# Minibinder swaps against a MolR family transcriptional regulator

The target is a MolR family transcriptional regulator from Massilia, possibly a single domain of it.

Target sequence: MKQYFFDYEEGMNRENCHPRFATLASEDFYYDGCDDFTPFGSDTGHDTLTALQDWYQHGGRDREIGSFVLGLFKEWDCPVPKDIWRAQADVIEAWLALEPLNERFLMDEWRVRVAAAFGQLRISGDIEARMLDDALLAMRFQLWFNERARTVYPAWEYADAEKARLLAMQAVLEQVRAGVGKR

Starting binder: MKYWSELDEEEKKELIKEIFRYFGRFLYRIKDRKYLKKKLGNSRQFGDYFRNLSDDEWDDLLERFKEYKR

All structures and binding effects described here are computed, not measured.

## G41L/R44P/Q45R

With G41L/R44P/Q45R, predicted binding is stronger than for the starting binder. In the loop after the binder's second helix, Q45 hydrogen-bonds to target E103 and rests against Y153. R45 turns the E103 contact into a salt bridge, adds a hydrogen bond to Y153 and reaches P100.

Next door, P44 gives up the arginine's salt bridge to target E162 and its contact with A149, but still lies against Y153 and W156, aromatic rings that suit a proline. L41, in the second helix, only grazes target W156 and Y158. Elsewhere, binder Y22 gains packing while Y28 and R29 lose some contacts. R45 is a plausible source of the gain, though the swaps arrive together. This mutant becomes the baseline.

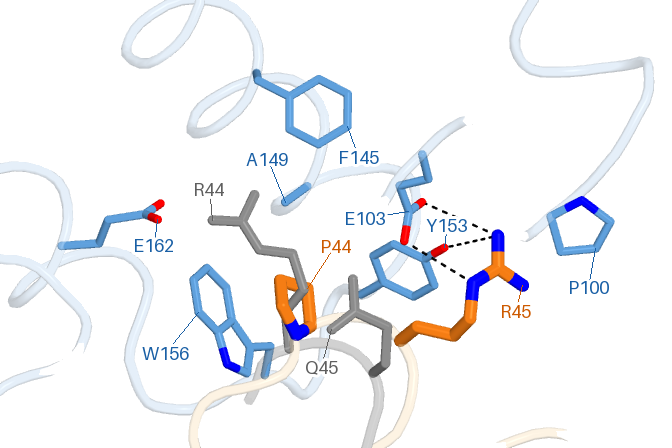
R44P and Q45R near target E103, Y153 and W156, with old side chains in gray, new ones in orange and target residues in blue. In every panel, a dashed line is a polar contact in that particular model; the text counts only contacts that most of the models share.

## Y22F/F26H

Predicted binding is much weaker for Y22F/F26H. In the baseline, Y22 on the binder's first helix lies against target P100, E103 and R104, hydrogen-bonding to E103 and, through its backbone, to R104. Binder F26, in the following loop, rests on target D43. The swaps remove a hydroxyl from one ring and make the other smaller and more polar. The mutant cannot be placed reliably on the target, so there are no new contacts to show which matters.

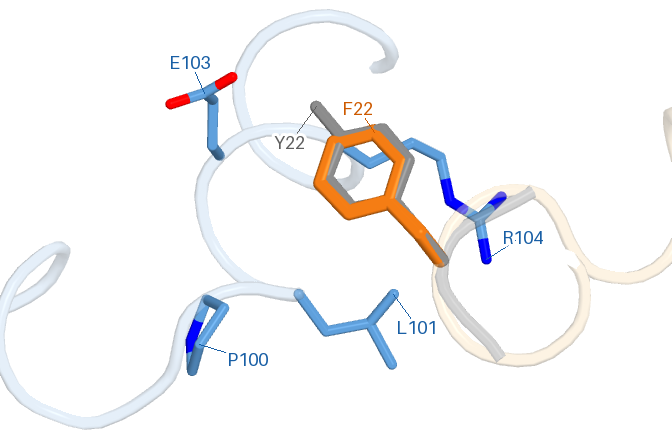
Y22F with target P100, L101, E103 and R104.

## Y22F/F26H/N42A

Y22F/F26H/N42A also has weaker predicted binding than the baseline, though the drop is smaller. F22 keeps the backbone bond to target R104 and lies against L101 and R104, but lacks the tyrosine's contacts with P100 and E103. H26 touches target D43 and T44. In the binder's second helix, A42 loses the asparagine's hydrogen bond to target D36. The missing hydrogen bonds may contribute to the loss, but the contacts do not explain why adding N42A softens it.

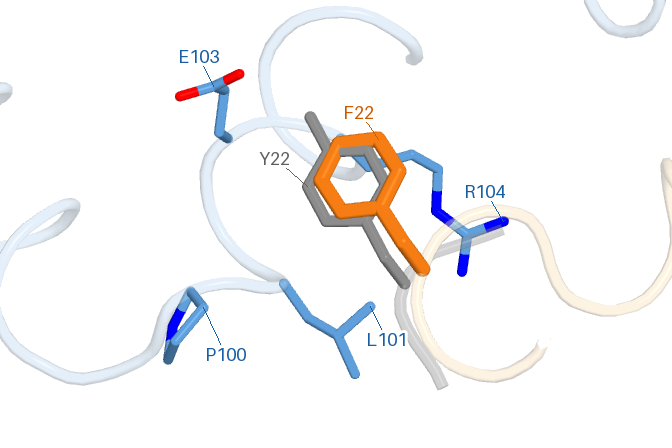
Y22F, from the triple mutant, beside target P100, L101, E103 and R104.

## N42A

On its own, N42A weakens predicted binding. Alanine still fits against target D36 and F37 and keeps the backbone hydrogen bond to W156, but it has no amide to donate a hydrogen bond to the D36 carboxylate. That is the likeliest local cost. The binder's first helix loosens too: Y22 loses packing against target P100 and E103, and F23 loses its backbone bond to R104.

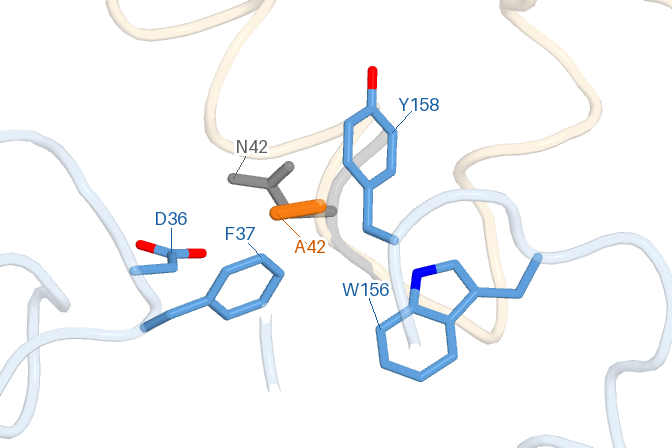
N42A among target D36, F37, W156 and Y158.

## K38S/K39Y/L41N

The mutant K38S/K39Y/L41N is predicted to bind far more weakly, and has no dependable docked position. All three swaps lie in the binder's second helix. In the baseline, K38 forms a salt bridge with target D36 and a hydrogen bond to the backbone of C34, while K39 pairs with target D43. L41 makes only glancing contact. Removing both positive charges opposite these aspartates probably does the damage, although no swap is tested separately.

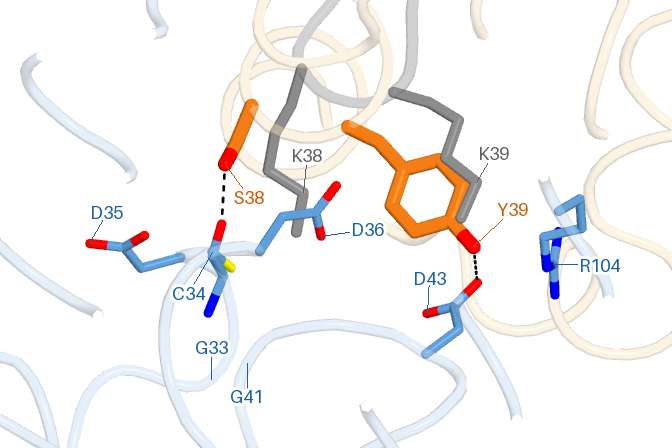
K38S and K39Y near target C34, D36 and D43.

## F26H/R51Q

F26H/R51Q gives weaker predicted binding. H26 sits on target D43 much as the phenylalanine does. The clearer change is at binder R51, a loop residue that forms a salt bridge with target E157 and a hydrogen bond to the backbone of A155. The shorter, neutral glutamine still touches E157 but makes neither bond. This suggests that the site favors arginine's charge and reach, though F26H may share the cost.

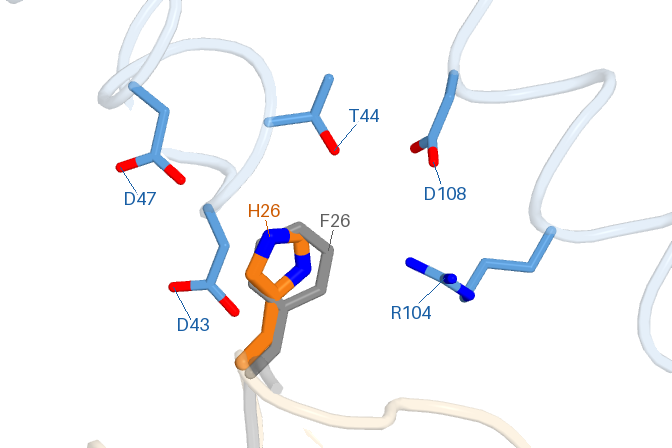
F26H near target D43, T44 and D47.

## Y22F/K38R/R45M

For Y22F/K38R/R45M, predicted binding falls sharply, leaving no trustworthy model of the complex. K38R preserves the positive charge facing target D36, and Y22F preserves the ring while dropping the hydroxyl. R45M is the most drastic chemically, since methionine can replace neither the salt bridge to target E103 nor the arginine's hydrogen bond to Y153. With Y22F, it removes both residues' bonds to E103, a possible cause that this mutant cannot isolate.

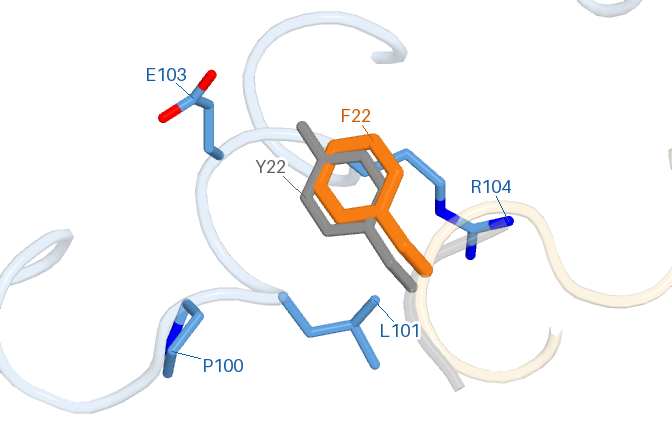
Y22F, from the Y22F/K38R/R45M mutant, with target P100, L101, E103 and R104.

## D48I

Swapping in isoleucine with D48I makes predicted binding weaker. Old and new side chains alike rest on target A155 from the binder's later loop, so the greasier residue finds no extra partner. At a distance, binder Y22 loses packing and F23 loses its backbone bond to target R104. A branched hydrophobic residue may suit this loop poorly, but the local contacts do not explain the result.

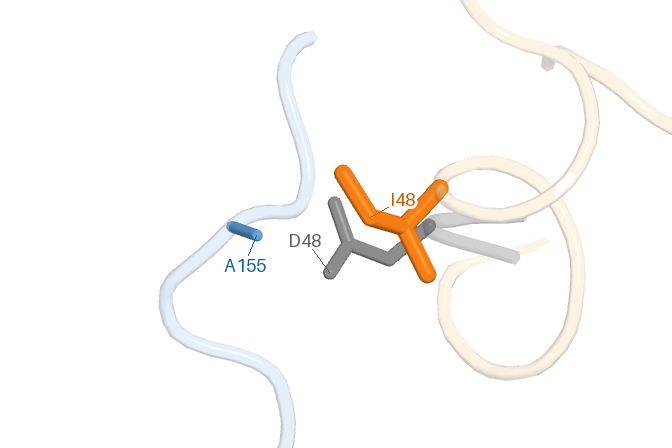
D48I next to target A155.

## R25F/F26A/R29K

R25F/F26A/R29K brings a large drop in predicted binding, and the binder's placement becomes uncertain. These swaps lie in the loop after the first helix. In the baseline, binder R25 pairs with target D47, R29 pairs with D43 and D47, and F26 covers D43. The mutant removes one positive charge, strips the ring from position 26 and replaces a broad guanidinium group with lysine's single amine. Together these probably leave the loop a poor match for the acidic target helix.

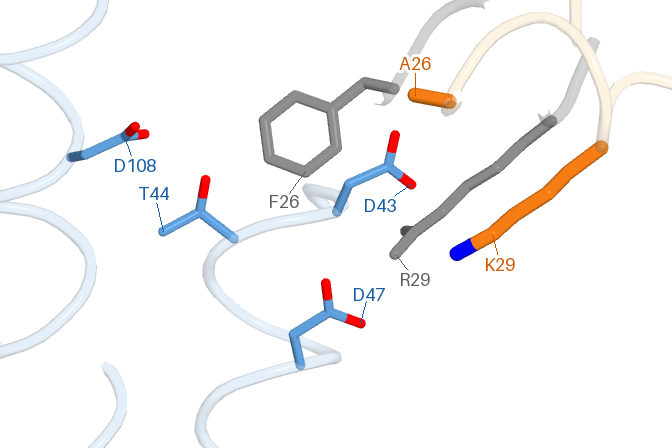
F26A and R29K opposite target D43, T44 and D47.

## F26Y/D48E

Predicted binding is essentially unchanged by F26Y/D48E. Y26 stays against target D43 and adds a hydrogen bond to T44, while E48 touches target A155 just as the aspartate does. Both swaps preserve the character of the side chain and appear tolerated, at least as a pair. The added hydrogen bond brings no net gain, and the baseline stays as it is.

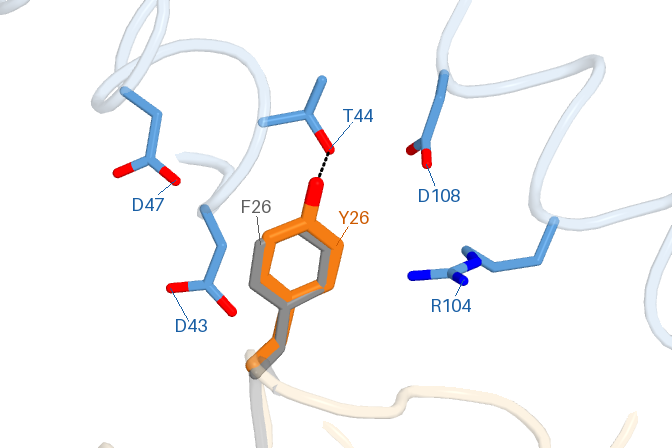
F26Y beside target D43, T44 and D47.

## Y22Q/L41Y

With Y22Q/L41Y, predicted binding is much weaker and no convincing complex emerges. Glutamine can form hydrogen bonds, but it lacks the flat ring that binder Y22 lays against target P100 and R104. L41Y puts a larger side chain where leucine only brushes target W156 and Y158. Losing the ring seems the more likely problem, though crowding at binder position 41 is not excluded.

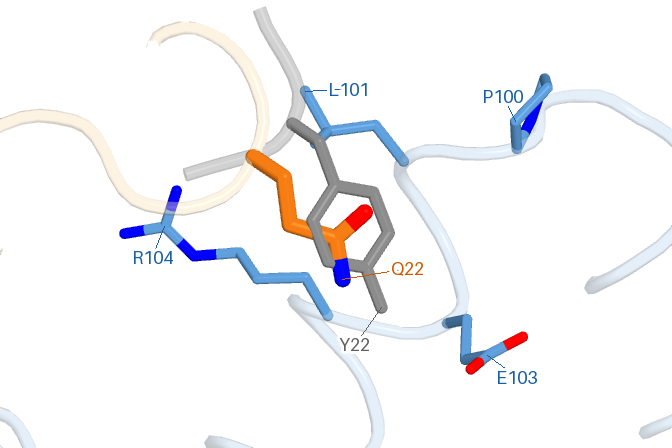
Y22Q with target P100, L101, E103 and R104.

## R45N

The single swap R45N greatly weakens predicted binding, and the binder no longer docks reliably. Arginine here spans target P100, E103 and Y153. Asparagine is polar, but neutral and probably too short to do the same. Together with the mutant containing R45M, and the weaker starting binder with Q45, this suggests that both length and positive charge matter.

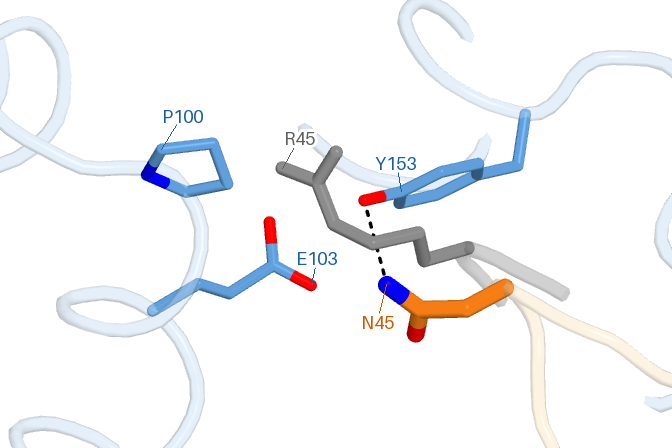
R45N facing target P100, E103 and Y153.

## Y22T

Y22T is predicted to bind much more weakly, again without a reliable placement. Threonine has a hydroxyl, but its short side chain is unlikely to reach target E103 or cover P100 and R104 as tyrosine does. Like the mutant containing Y22Q, it points to a need for a large aromatic surface at binder position 22.

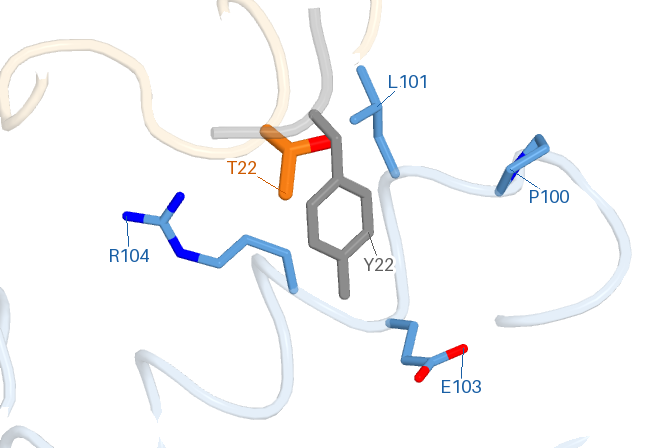
Y22T beside target P100, L101, E103 and R104.

## S43M

S43M strengthens predicted binding. The residue lies just past the binder's second helix, and serine and methionine both only skim target W156, so direct contact does not explain the gain. The changes are elsewhere: binder R21 now lies against target L101, R25 against W76 and K39 against D36, while binder F23 and N42 lose their backbone bonds to R104 and W156, respectively. Methionine may subtly alter how the binder is seated. This mutant becomes the baseline.

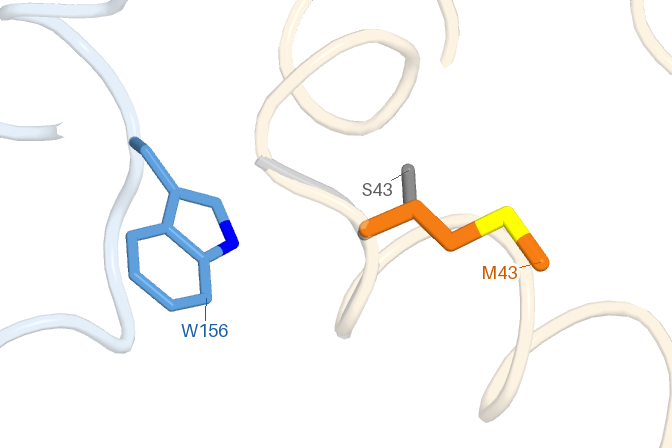
S43M near target W156.

## Y22F/K38R

On the baseline that now carries M43, Y22F/K38R gives stronger predicted binding. Here binder K38 only hydrogen-bonds to the backbone of target C34. R38 keeps that bond, lies along C34 and D36, and forms a salt bridge with D36. F22 gives up the tyrosine's hydrogen bonds to target E103 and the P100 backbone, but retains its packing against P100, L101 and R104 and its own backbone bond to R104.

The hydroxyl thus seems dispensable in this setting, and R38 may supply the gain, though neither swap is isolated. The contrast with Y22F/K38R/R45M casts further suspicion on R45M, with the caveat that that mutant also lacks M43. Both swaps are carried forward.

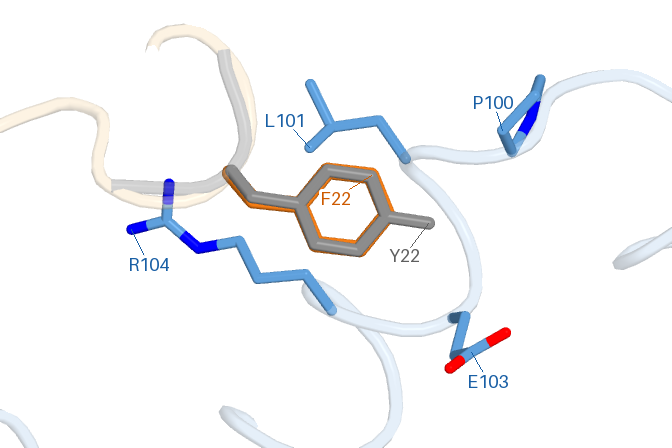
Y22F, from the Y22F/K38R mutant, against target P100, L101, E103 and R104.

## The final design and what the target favors

The best design is Y22F/K38R/G41L/S43M/R44P/Q45R. Its predicted binding is far stronger than that of the starting binder, and its interface is modelled with confidence.

Final binder: MKYWSELDEEEKKELIKEIFRFFGRFLYRIKDRKYLKRKLLNMPRFGDYFRNLSDDEWDDLLERFKEYKR

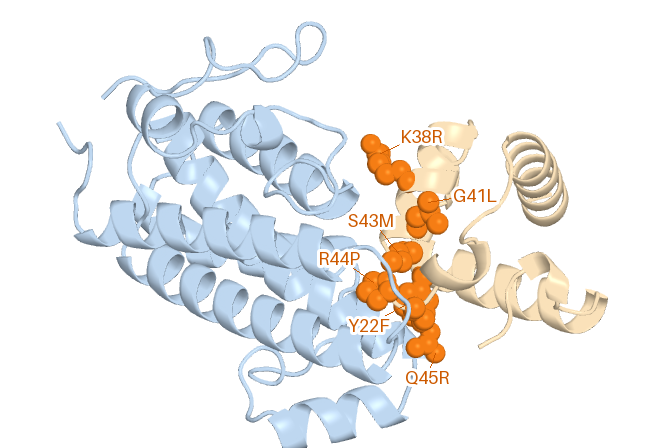
The final complex, with the target in pale blue, the binder in pale orange and side chains that differ from the start as orange spheres.

The predictions favor positive side chains facing the target's acidic surface. Binder R45, which pairs with target E103 and bonds to Y153, has the clearest support. Grouped swaps also argue for binder R25 and R29 opposite target D43 and D47, R38 and K39 opposite D36 and D43, and R51 opposite E157. Binder N42 appears useful as a hydrogen-bond donor to target D36.

Rings provide much of the packing. The models favor an aromatic residue at binder position 22, against target P100, L101 and R104, and phenylalanine or tyrosine at position 26, over D43 and T44. Binder P44 fits against target Y153 and W156 and L41 against Y158, though neither is tested alone. Methionine is preferred to serine at binder position 43, apparently for indirect reasons.

On the binder, the predictions argue against neutralizing the basic residues, putting a small or nonaromatic polar residue at position 22, trimming N42 to alanine or replacing the acid at position 48 with isoleucine. Histidine and alanine at position 26 appear only in mutants predicted to bind more weakly, though always alongside other swaps.